The target is the UPF0235 protein AUJ75_04355, from Bacteria.

Target sequence, possibly one domain of the protein: MNVTVDVRPRASRVKVVKNADDSLKVYLTKPAVDGEANRQLISVLADYYDVARSAVDIVRGQSSKKKLIKIERNK

Starting binder, a nanobody numbered straight along the chain: EVQLVESGGGLVQAGGSLRLSCAASGFTVSSFQNYWYRQAPGKEREWVAAILRGGLTFYADSVKGRFTISRDNSKNTVYLQMNSLKPEDTAVYYCNVGSGDPSLGDLEYWGQGTQVTVSS

Folding the sequences together gives this model.
Amino acid sequence: MNVTVDVRPRASRVKVVKNADDSLKVYLTKPAVDGEANRQLISVLADYYDVARSAVDIVRGQSSKKKLIKIERNK
Amino acid sequence: EVQLVESGGGLVQAGGSLRLSCAASGFTVSSFQNYWYRQAPGKEREWVAAILRGGLTFYADSVKGRFTISRDNSKNTVYLQMNSLKPEDTAVYYCNVGSGDPSLGDLEYWGQGTQVTVSS
């Protein structure tokens, strides 16, 4: 499945907020420095969707706050 | 009705340990994002630790390696194990819960706080 995620880096805490359209706003404590925020995001989404980290892929927006994420379930 | 009740605070010497408890009623702790915060006199409330719905944990840099957040679902309780305590850990500690999901009524609740005082 695909989900749009709005990432808020350098937040005071990690939090996942689900919007009415099923997109997510995800607060992360790591900075938006290459790789740090993205690694944290993958772990947070894997926890949220109850999947392995390998099932979470950033399809679009690797260097952008707005990202398209692919979640593979039940593989 | 949702309630969060902190306990386990007290006076402890530097280097000591305390375990804080946050007993919840009216909801299941494992269905929500759970947090510990602290507020020292004259300072803003600051985040300390988080445990997410799936059990993933995060810590503020100032407490990483010393504090552990955990959850006991059979007791509907969230814990904060605090080791190697320092005087700068002195604060009122609050537990907090939030759903982050509008279909669940995006709840955010706070406990009353428990005082932790670390003497040198």

The structures below, and every change in binding reported with them, are a computational model's predictions; nobody has observed them in an experiment.

Taken on its own, leucine 52 to histidine was predicted to disfavor binding, by a large margin. Position 52 lies in CDR2, where the binder's Leu52 had packed against Val14 and Val44 of the target. With His52 in place, the model found no dependable arrangement of the two proteins, so there are no new contacts to describe. A likely reason is polarity: histidine is a poorer partner than leucine for two greasy valines. The starting design remained the running best.

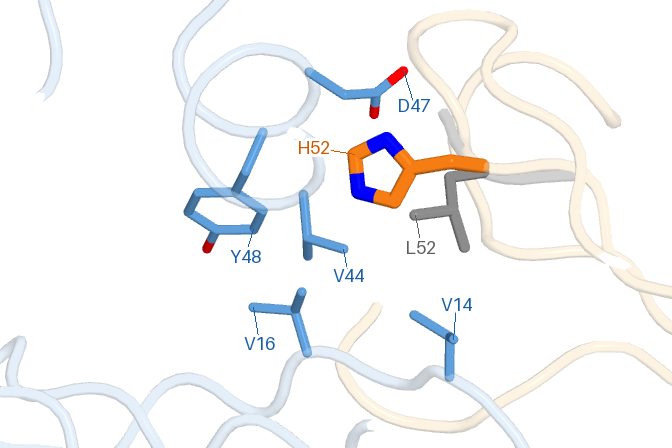
Close-up of leucine 52 to histidine, laid onto the earlier design's pose, with the old side chain gray, the new one orange, and the target's Val14, Val16, Val44, Asp47 and Tyr48 blue. In every panel, a dashed line is a polar contact in that particular model; a bond that most other predictions lack is treated as absent in the text.

Grafting glycine 54 to serine onto the running best was predicted to loosen its grip on the target, again by a large margin. Gly54, also in CDR2, had used its backbone to hydrogen-bond with the target's Asp47. The model could not place the serine variant reliably, so the fate of that bond is unknown. Serine is small, but it puts a side chain where glycine had none, and that added bulk may be what this spot could not accept. The substitution was dropped.

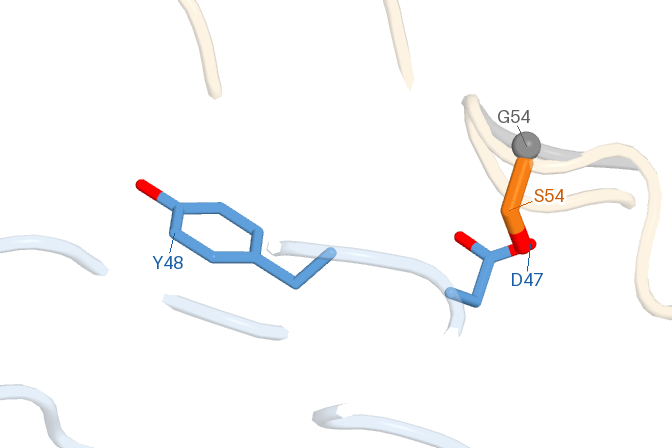
Close-up of glycine 54 to serine, laid onto the earlier design's pose, with the target's Asp47 and Tyr48.

All told, the tyrosine 35 to aspartate variant was predicted to bind the target more strongly, a plain gain. In CDR1, the binder's Tyr35 had packed on Arg13 and hydrogen-bonded through its side chain to the backbone of Val14. Asp35 kept only a faint contact with Val14. Elsewhere, the side chain of Gln33 moved its hydrogen bond from the backbone of Val16 to that of Val14, Leu52 added packing on Asp47, and the backbone of Gly98 bonded to Lys15. Against that, Leu56 lost its packing on Val44 and Asn96 its hydrogen bond to Arg13. An acid near the target's basic Arg13 is a reasonable match in charge, but no salt bridge appeared, so the contacts explain the gain only in part. This design became the running best.

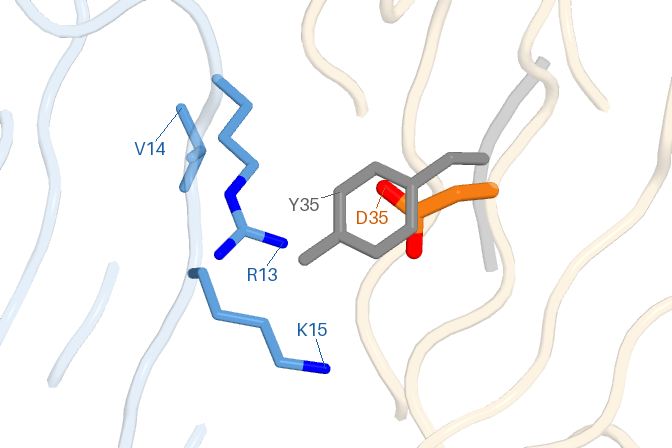
Close-up of tyrosine 35 to aspartate, with the target's Arg13, Val14 and Lys15.

Annotation for glycine 98 to aspartate: predicted affinity-enhancing, again a plain gain. Gly98 sits in CDR3, and its only listed contact had been the backbone hydrogen bond to Lys15 of the target. Asp98 replaced that with a salt bridge to the same lysine, and packed against it as well. The inference here is simple: a negative side chain gave the positive lysine a partner that glycine, with no side chain, could not provide. Asp98 was carried forward alongside Asp35.

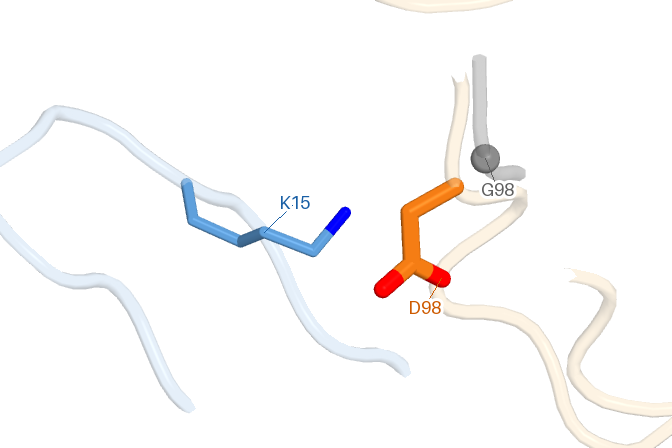
Close-up of glycine 98 to aspartate, with the target's Lys15.

Taken on its own, leucine 52 to valine was predicted to disfavor binding, and the drop was large. In the running best, Leu52 packed on the target's Val14, Val44 and Asp47. Valine is greasy too, so this was a much gentler change than the histidine tried earlier, yet the model again found no dependable arrangement. Valine's shorter side chain may not fill the space that leucine did. Taken with the histidine result, this suggests that both the size and the greasiness of leucine matter here. Leu52 stayed.

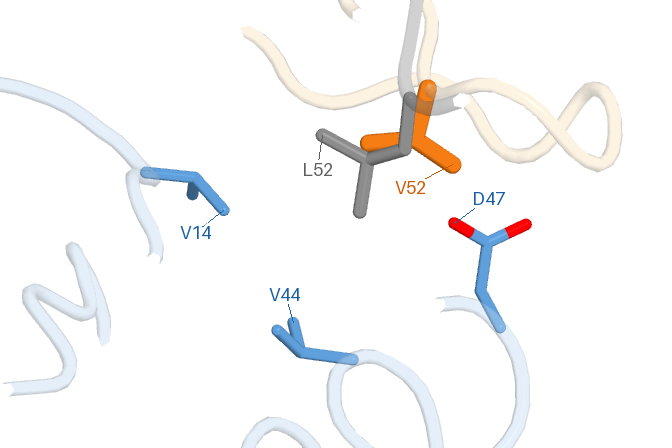
Close-up of leucine 52 to valine, with the target's Val14, Val44 and Asp47.

Grafting arginine 53 to tyrosine onto the running best was predicted to loosen its grip on the target, by a large margin. In CDR2, the side chain of Arg53 had hydrogen-bonded to the backbone of the target's Tyr48 while also packing on that residue. Tyr53 still packed on Tyr48, but the side-chain bond was gone; instead, the binder's own backbone at position 53 bonded to Asp47. Pro102 also gained packing on Asn19. Losing arginine's polar hold on Tyr48 is the likeliest cost, though the size of the drop seems more than one bond would readily explain. The running best was unchanged.

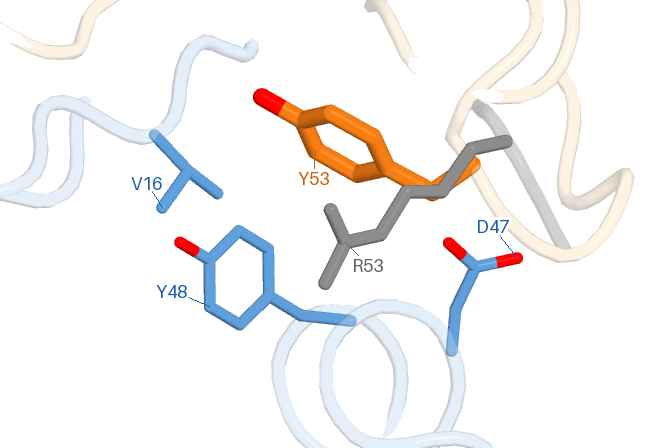
Close-up of arginine 53 to tyrosine, with the target's Val16, Asp47 and Tyr48.

All told, the glycine 54 to proline variant was predicted to bind the target much more weakly. This was the same CDR2 glycine whose backbone bonded to the target's Asp47, and once more the model gave no trustworthy placement. Serine and proline differ greatly in character, but both add a side chain where glycine has none. The two results together fit the idea that position 54 has little room to spare. Gly54 was kept.

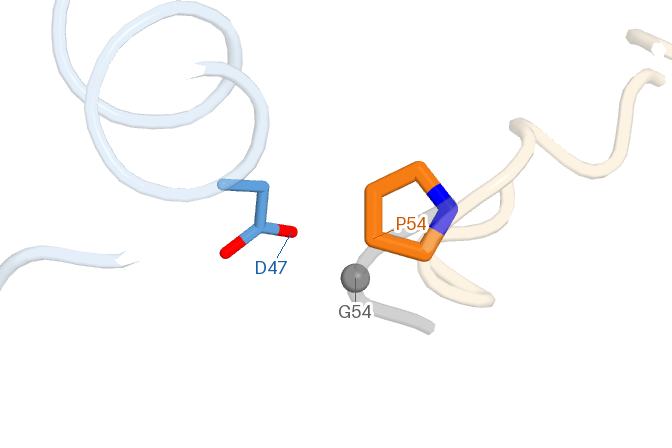
Close-up of glycine 54 to proline, with the target's Asp47.

Annotation for arginine 53 to tyrosine, glycine 55 to glutamine and serine 99 to threonine, made together: predicted strongly affinity-reducing. Tyr53 behaved as it had alone, packing on Tyr48 but without arginine's side-chain hydrogen bond. In CDR2, Gln55 preserved the backbone bond to Asp47 that Gly55 had made. In CDR3, neither Ser99 nor Thr99 had a steady contact with the target. Asp35 and Asp98 both formed salt bridges with Arg13, while Trp47 lost packing on Thr29, Leu52 on Asp47, and Asp101 on Lys18. Since the tyrosine alone had already brought a large drop, it may account for much of this one; the separate effects of Gln55 and Thr99 cannot be told. None of the three was kept.

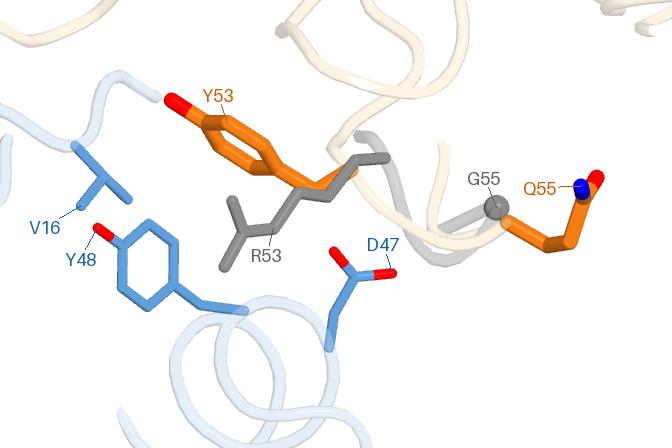
Close-up of arginine 53 to tyrosine and glycine 55 to glutamine, with the target's Val16, Asp47 and Tyr48.

Taken on its own, phenylalanine 58 to asparagine was predicted to be binding-neutral. Phe58, at the end of CDR2, had packed on the target's Val14, Gln40 and Val44; the smaller, polar Asn58 touched only Val14. At the same time, Asp35 picked up a salt bridge with Arg13. That new charge pairing may have offset the lost packing. Either way, the large aromatic ring did not seem essential here. With no gain to carry forward, the running best kept Phe58.

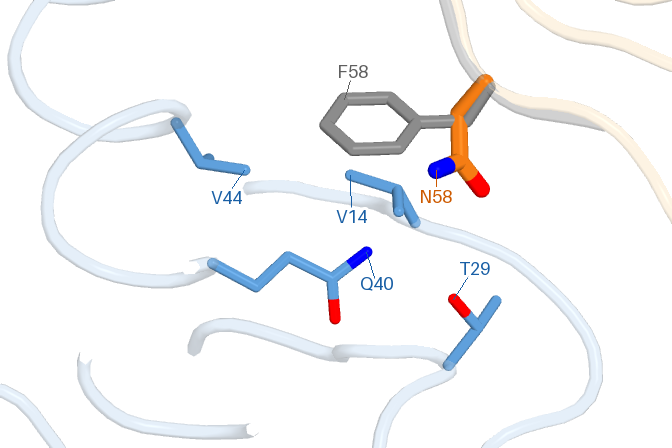
Close-up of phenylalanine 58 to asparagine, with the target's Val14, Thr29, Gln40 and Val44.

Grafting arginine 53 to isoleucine onto the running best was predicted to loosen its grip on the target, a plain loss. Like tyrosine before it, Ile53 packed on Tyr48 and bonded to Asp47 through its backbone, but could not replace arginine's side-chain hydrogen bond to the backbone of Tyr48. The missing bond is a cost that both substitutions share. It does not explain why tyrosine fared worse than isoleucine. Arg53 stayed in place.

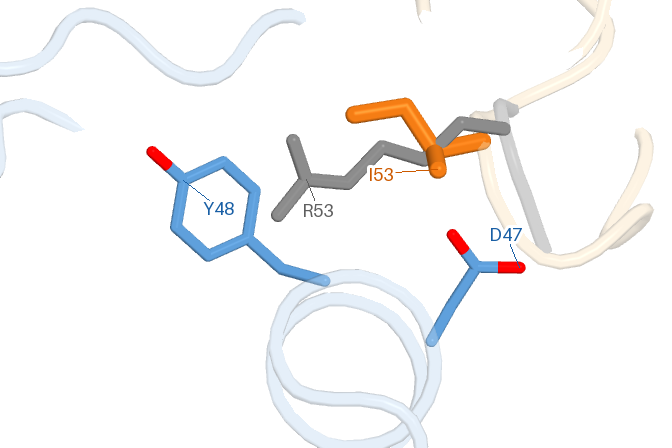
Close-up of arginine 53 to isoleucine, with the target's Asp47 and Tyr48.

All told, the variant combining leucine 56 to asparagine, phenylalanine 58 to serine and serine 99 to valine was predicted to bind the target much more weakly. Leu56, in CDR2, had packed on the target's Ser43 and Asp47 and bonded to Asp47 through its backbone. Phe58 had packed on Val14, Gln40 and Val44, while Ser99 had no steady contact. The model could not settle the variant's position, so its contacts are unknown. Swapping two greasy CDR2 side chains for small polar ones probably hurt, but the blame cannot be divided among the three. All were discarded.

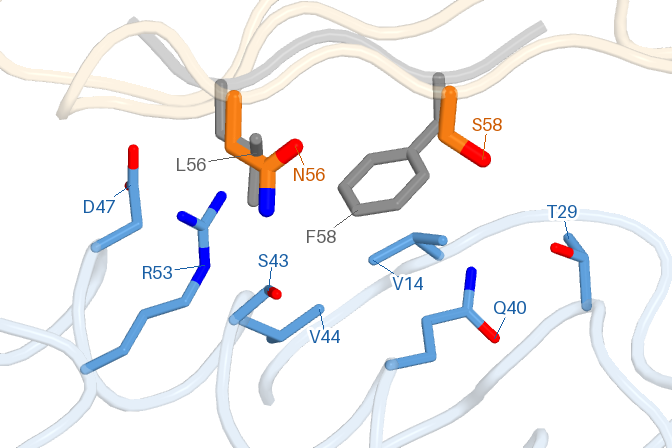
Close-up of leucine 56 to asparagine and phenylalanine 58 to serine, with the target's Val14, Thr29, Gln40, Ser43, Val44, Asp47 and Arg53.

Annotation for aspartate 101 to threonine: predicted affinity-reducing, a plain loss. In CDR3, Asp101 had packed on the target's Lys18 and formed a salt bridge with it. Thr101 made no steady contact with the target at all. Asp98 did gain a salt bridge with Arg13, but evidently not enough to compensate. Threonine carries no charge, so losing the attraction to Lys18 is the natural explanation. Asp101 was retained.

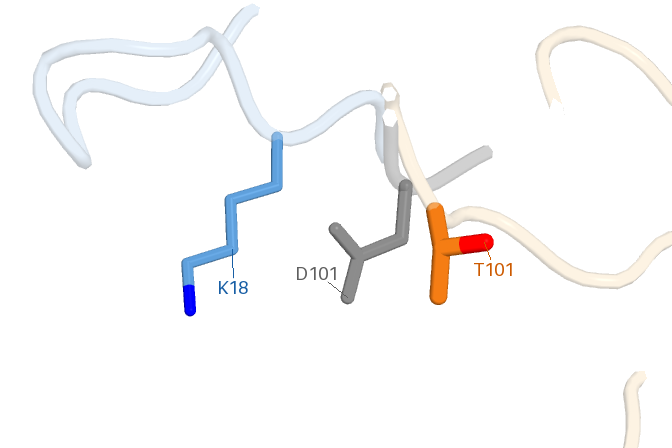
Close-up of aspartate 101 to threonine, with the target's Lys18.

Taken on its own, aspartate 35 to serine was predicted to disfavor binding, by a large margin. This is puzzling from the contacts alone, because Asp35 had no steady contact with the target in the running best, and the model offered no reliable placement for Ser35. Serine lacks aspartate's negative charge, which might have helped near the basic Arg13, but that is only a possibility. Asp35 remained.

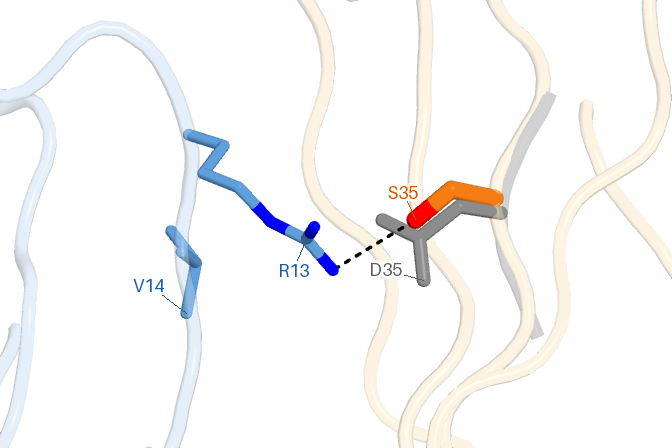
Close-up of aspartate 35 to serine, with the target's Arg13 and Val14.

Grafting leucine 56 to tyrosine, phenylalanine 58 to glutamine and aspartate 98 to glutamine together onto the running best was predicted to loosen its grip on the target, by a large margin. Tyr56 kept leucine's contacts with Ser43 and Asp47, including the backbone bond, and added packing on Val44 and a hydrogen bond to Gln40. Gln58 packed on Val14 and Thr29 and bonded to Gln40. Gln98 held Lys15 by a hydrogen bond in place of the salt bridge. Loss of the charge at position 98 is one plausible culprit, but the substitutions came as a set, and the contact list looks better than the outcome. The running best was left as it was.

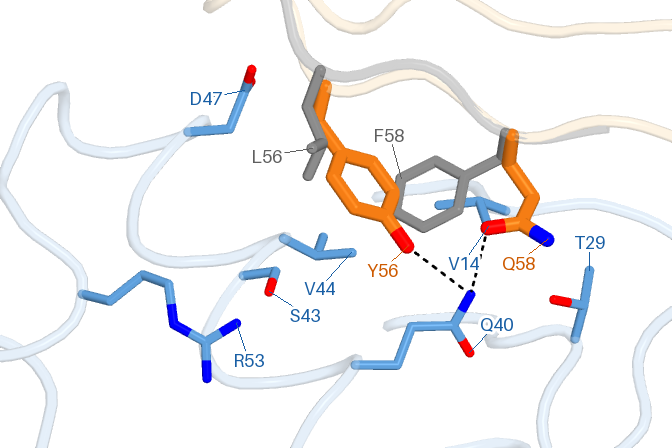
Close-up of leucine 56 to tyrosine and phenylalanine 58 to glutamine, with the target's Val14, Thr29, Gln40, Ser43, Val44, Asp47 and Arg53.

All told, the serine 99 to tryptophan variant was predicted to bind the target no differently. Ser99 had no steady contact from its place in CDR3, and neither did the much larger Trp99. Around it, Asp35 and Asp98 gained salt bridges with Arg13, while Trp47 lost packing on Ser12 and Asp101 on Lys18. These gains and losses may roughly have cancelled. Ser99 was kept.

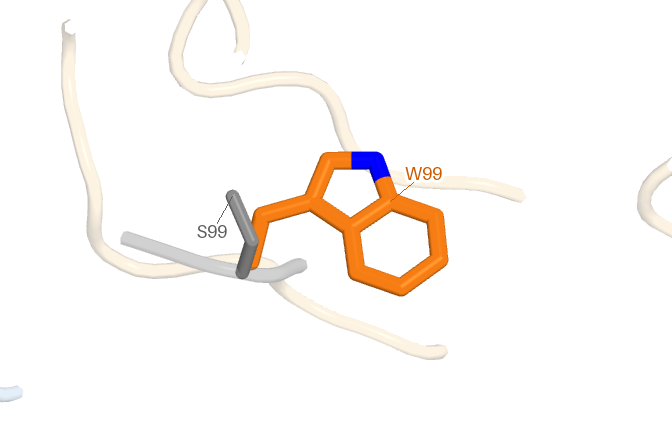
Close-up of serine 99 to tryptophan, where no target residue is close enough to be drawn.

Annotation for aspartate 35 to tyrosine, phenylalanine 58 to leucine and glycine 100 to tyrosine, made together: predicted strongly affinity-enhancing. Position 35 thus returned to its starting residue, and Tyr35 again packed on Arg13 and hydrogen-bonded through its side chain to the backbone of Val14. Leu58 packed only on Val14, less than Phe58 had. In CDR3, Tyr100 kept glycine's backbone-to-backbone bond with Lys18 and added packing on Val16 and Tyr48. Gln33 shifted its side-chain bond back to the backbone of Val16 and packed on Lys15 and Val16, while Trp47 lost packing on Ser12 and Leu52 on Val44. The new aromatic contacts are the likeliest source of the gain, but no variant separated the three substitutions. All three were carried into the new running best.

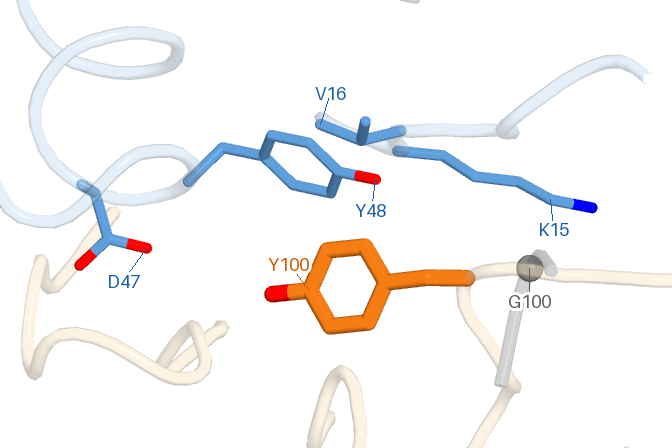
Close-up of glycine 100 to tyrosine, with the target's Lys15, Val16, Asp47 and Tyr48.

That step gave the best design overall. It differs from the starting binder at three positions: Leu58, Asp98 and Tyr100.

Final binder: EVQLVESGGGLVQAGGSLRLSCAASGFTVSSFQNYWYRQAPGKEREWVAAILRGGLTLYADSVKGRFTISRDNSKNTVYLQMNSLKPEDTAVYYCNVDSYDPSLGDLEYWGQGTQVTVSS

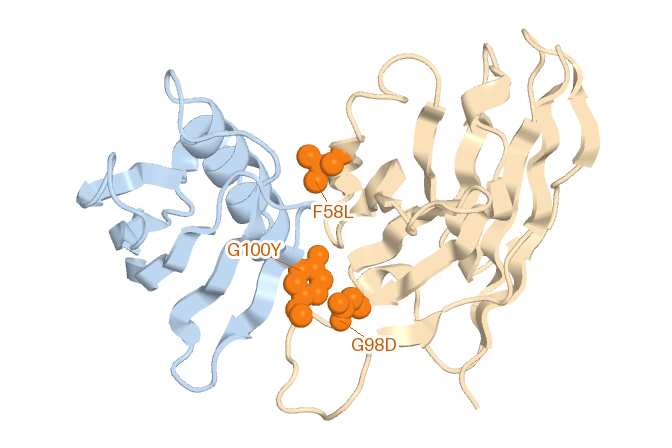
The whole final complex, with the target pale blue, the binder pale orange, and the side chains that differ from the start shown as orange spheres.

What the predictions favor for this target is a binder that answers its basic residues with acids and its greasy patches with well-fitted bulk. In CDR3, aspartate suits position 98, facing Lys15 and, in the final model, Arg13 too; aspartate at 101 suits Lys18. In CDR2, position 52 wants leucine, not something shorter or more polar, and position 54 wants glycine. Position 53 wants arginine, whose side chain holds the backbone of Tyr48. Leucine at 56 is a sensible choice to keep, though its replacements were tried only in combination.

Other lessons are looser. Position 58 tolerated asparagine, and leucine there was part of the best design. Position 99 accepted tryptophan without benefit. Tyrosine at 100 looks promising against Val16 and Tyr48, but was never tested alone. Position 35 depends on its surroundings: aspartate improved on tyrosine early on, tyrosine returned within a much stronger combination, and serine did badly. The things to avoid are side chains at position 54, the loss of acids facing the lysines, and trust in a long contact list as proof of a better binder.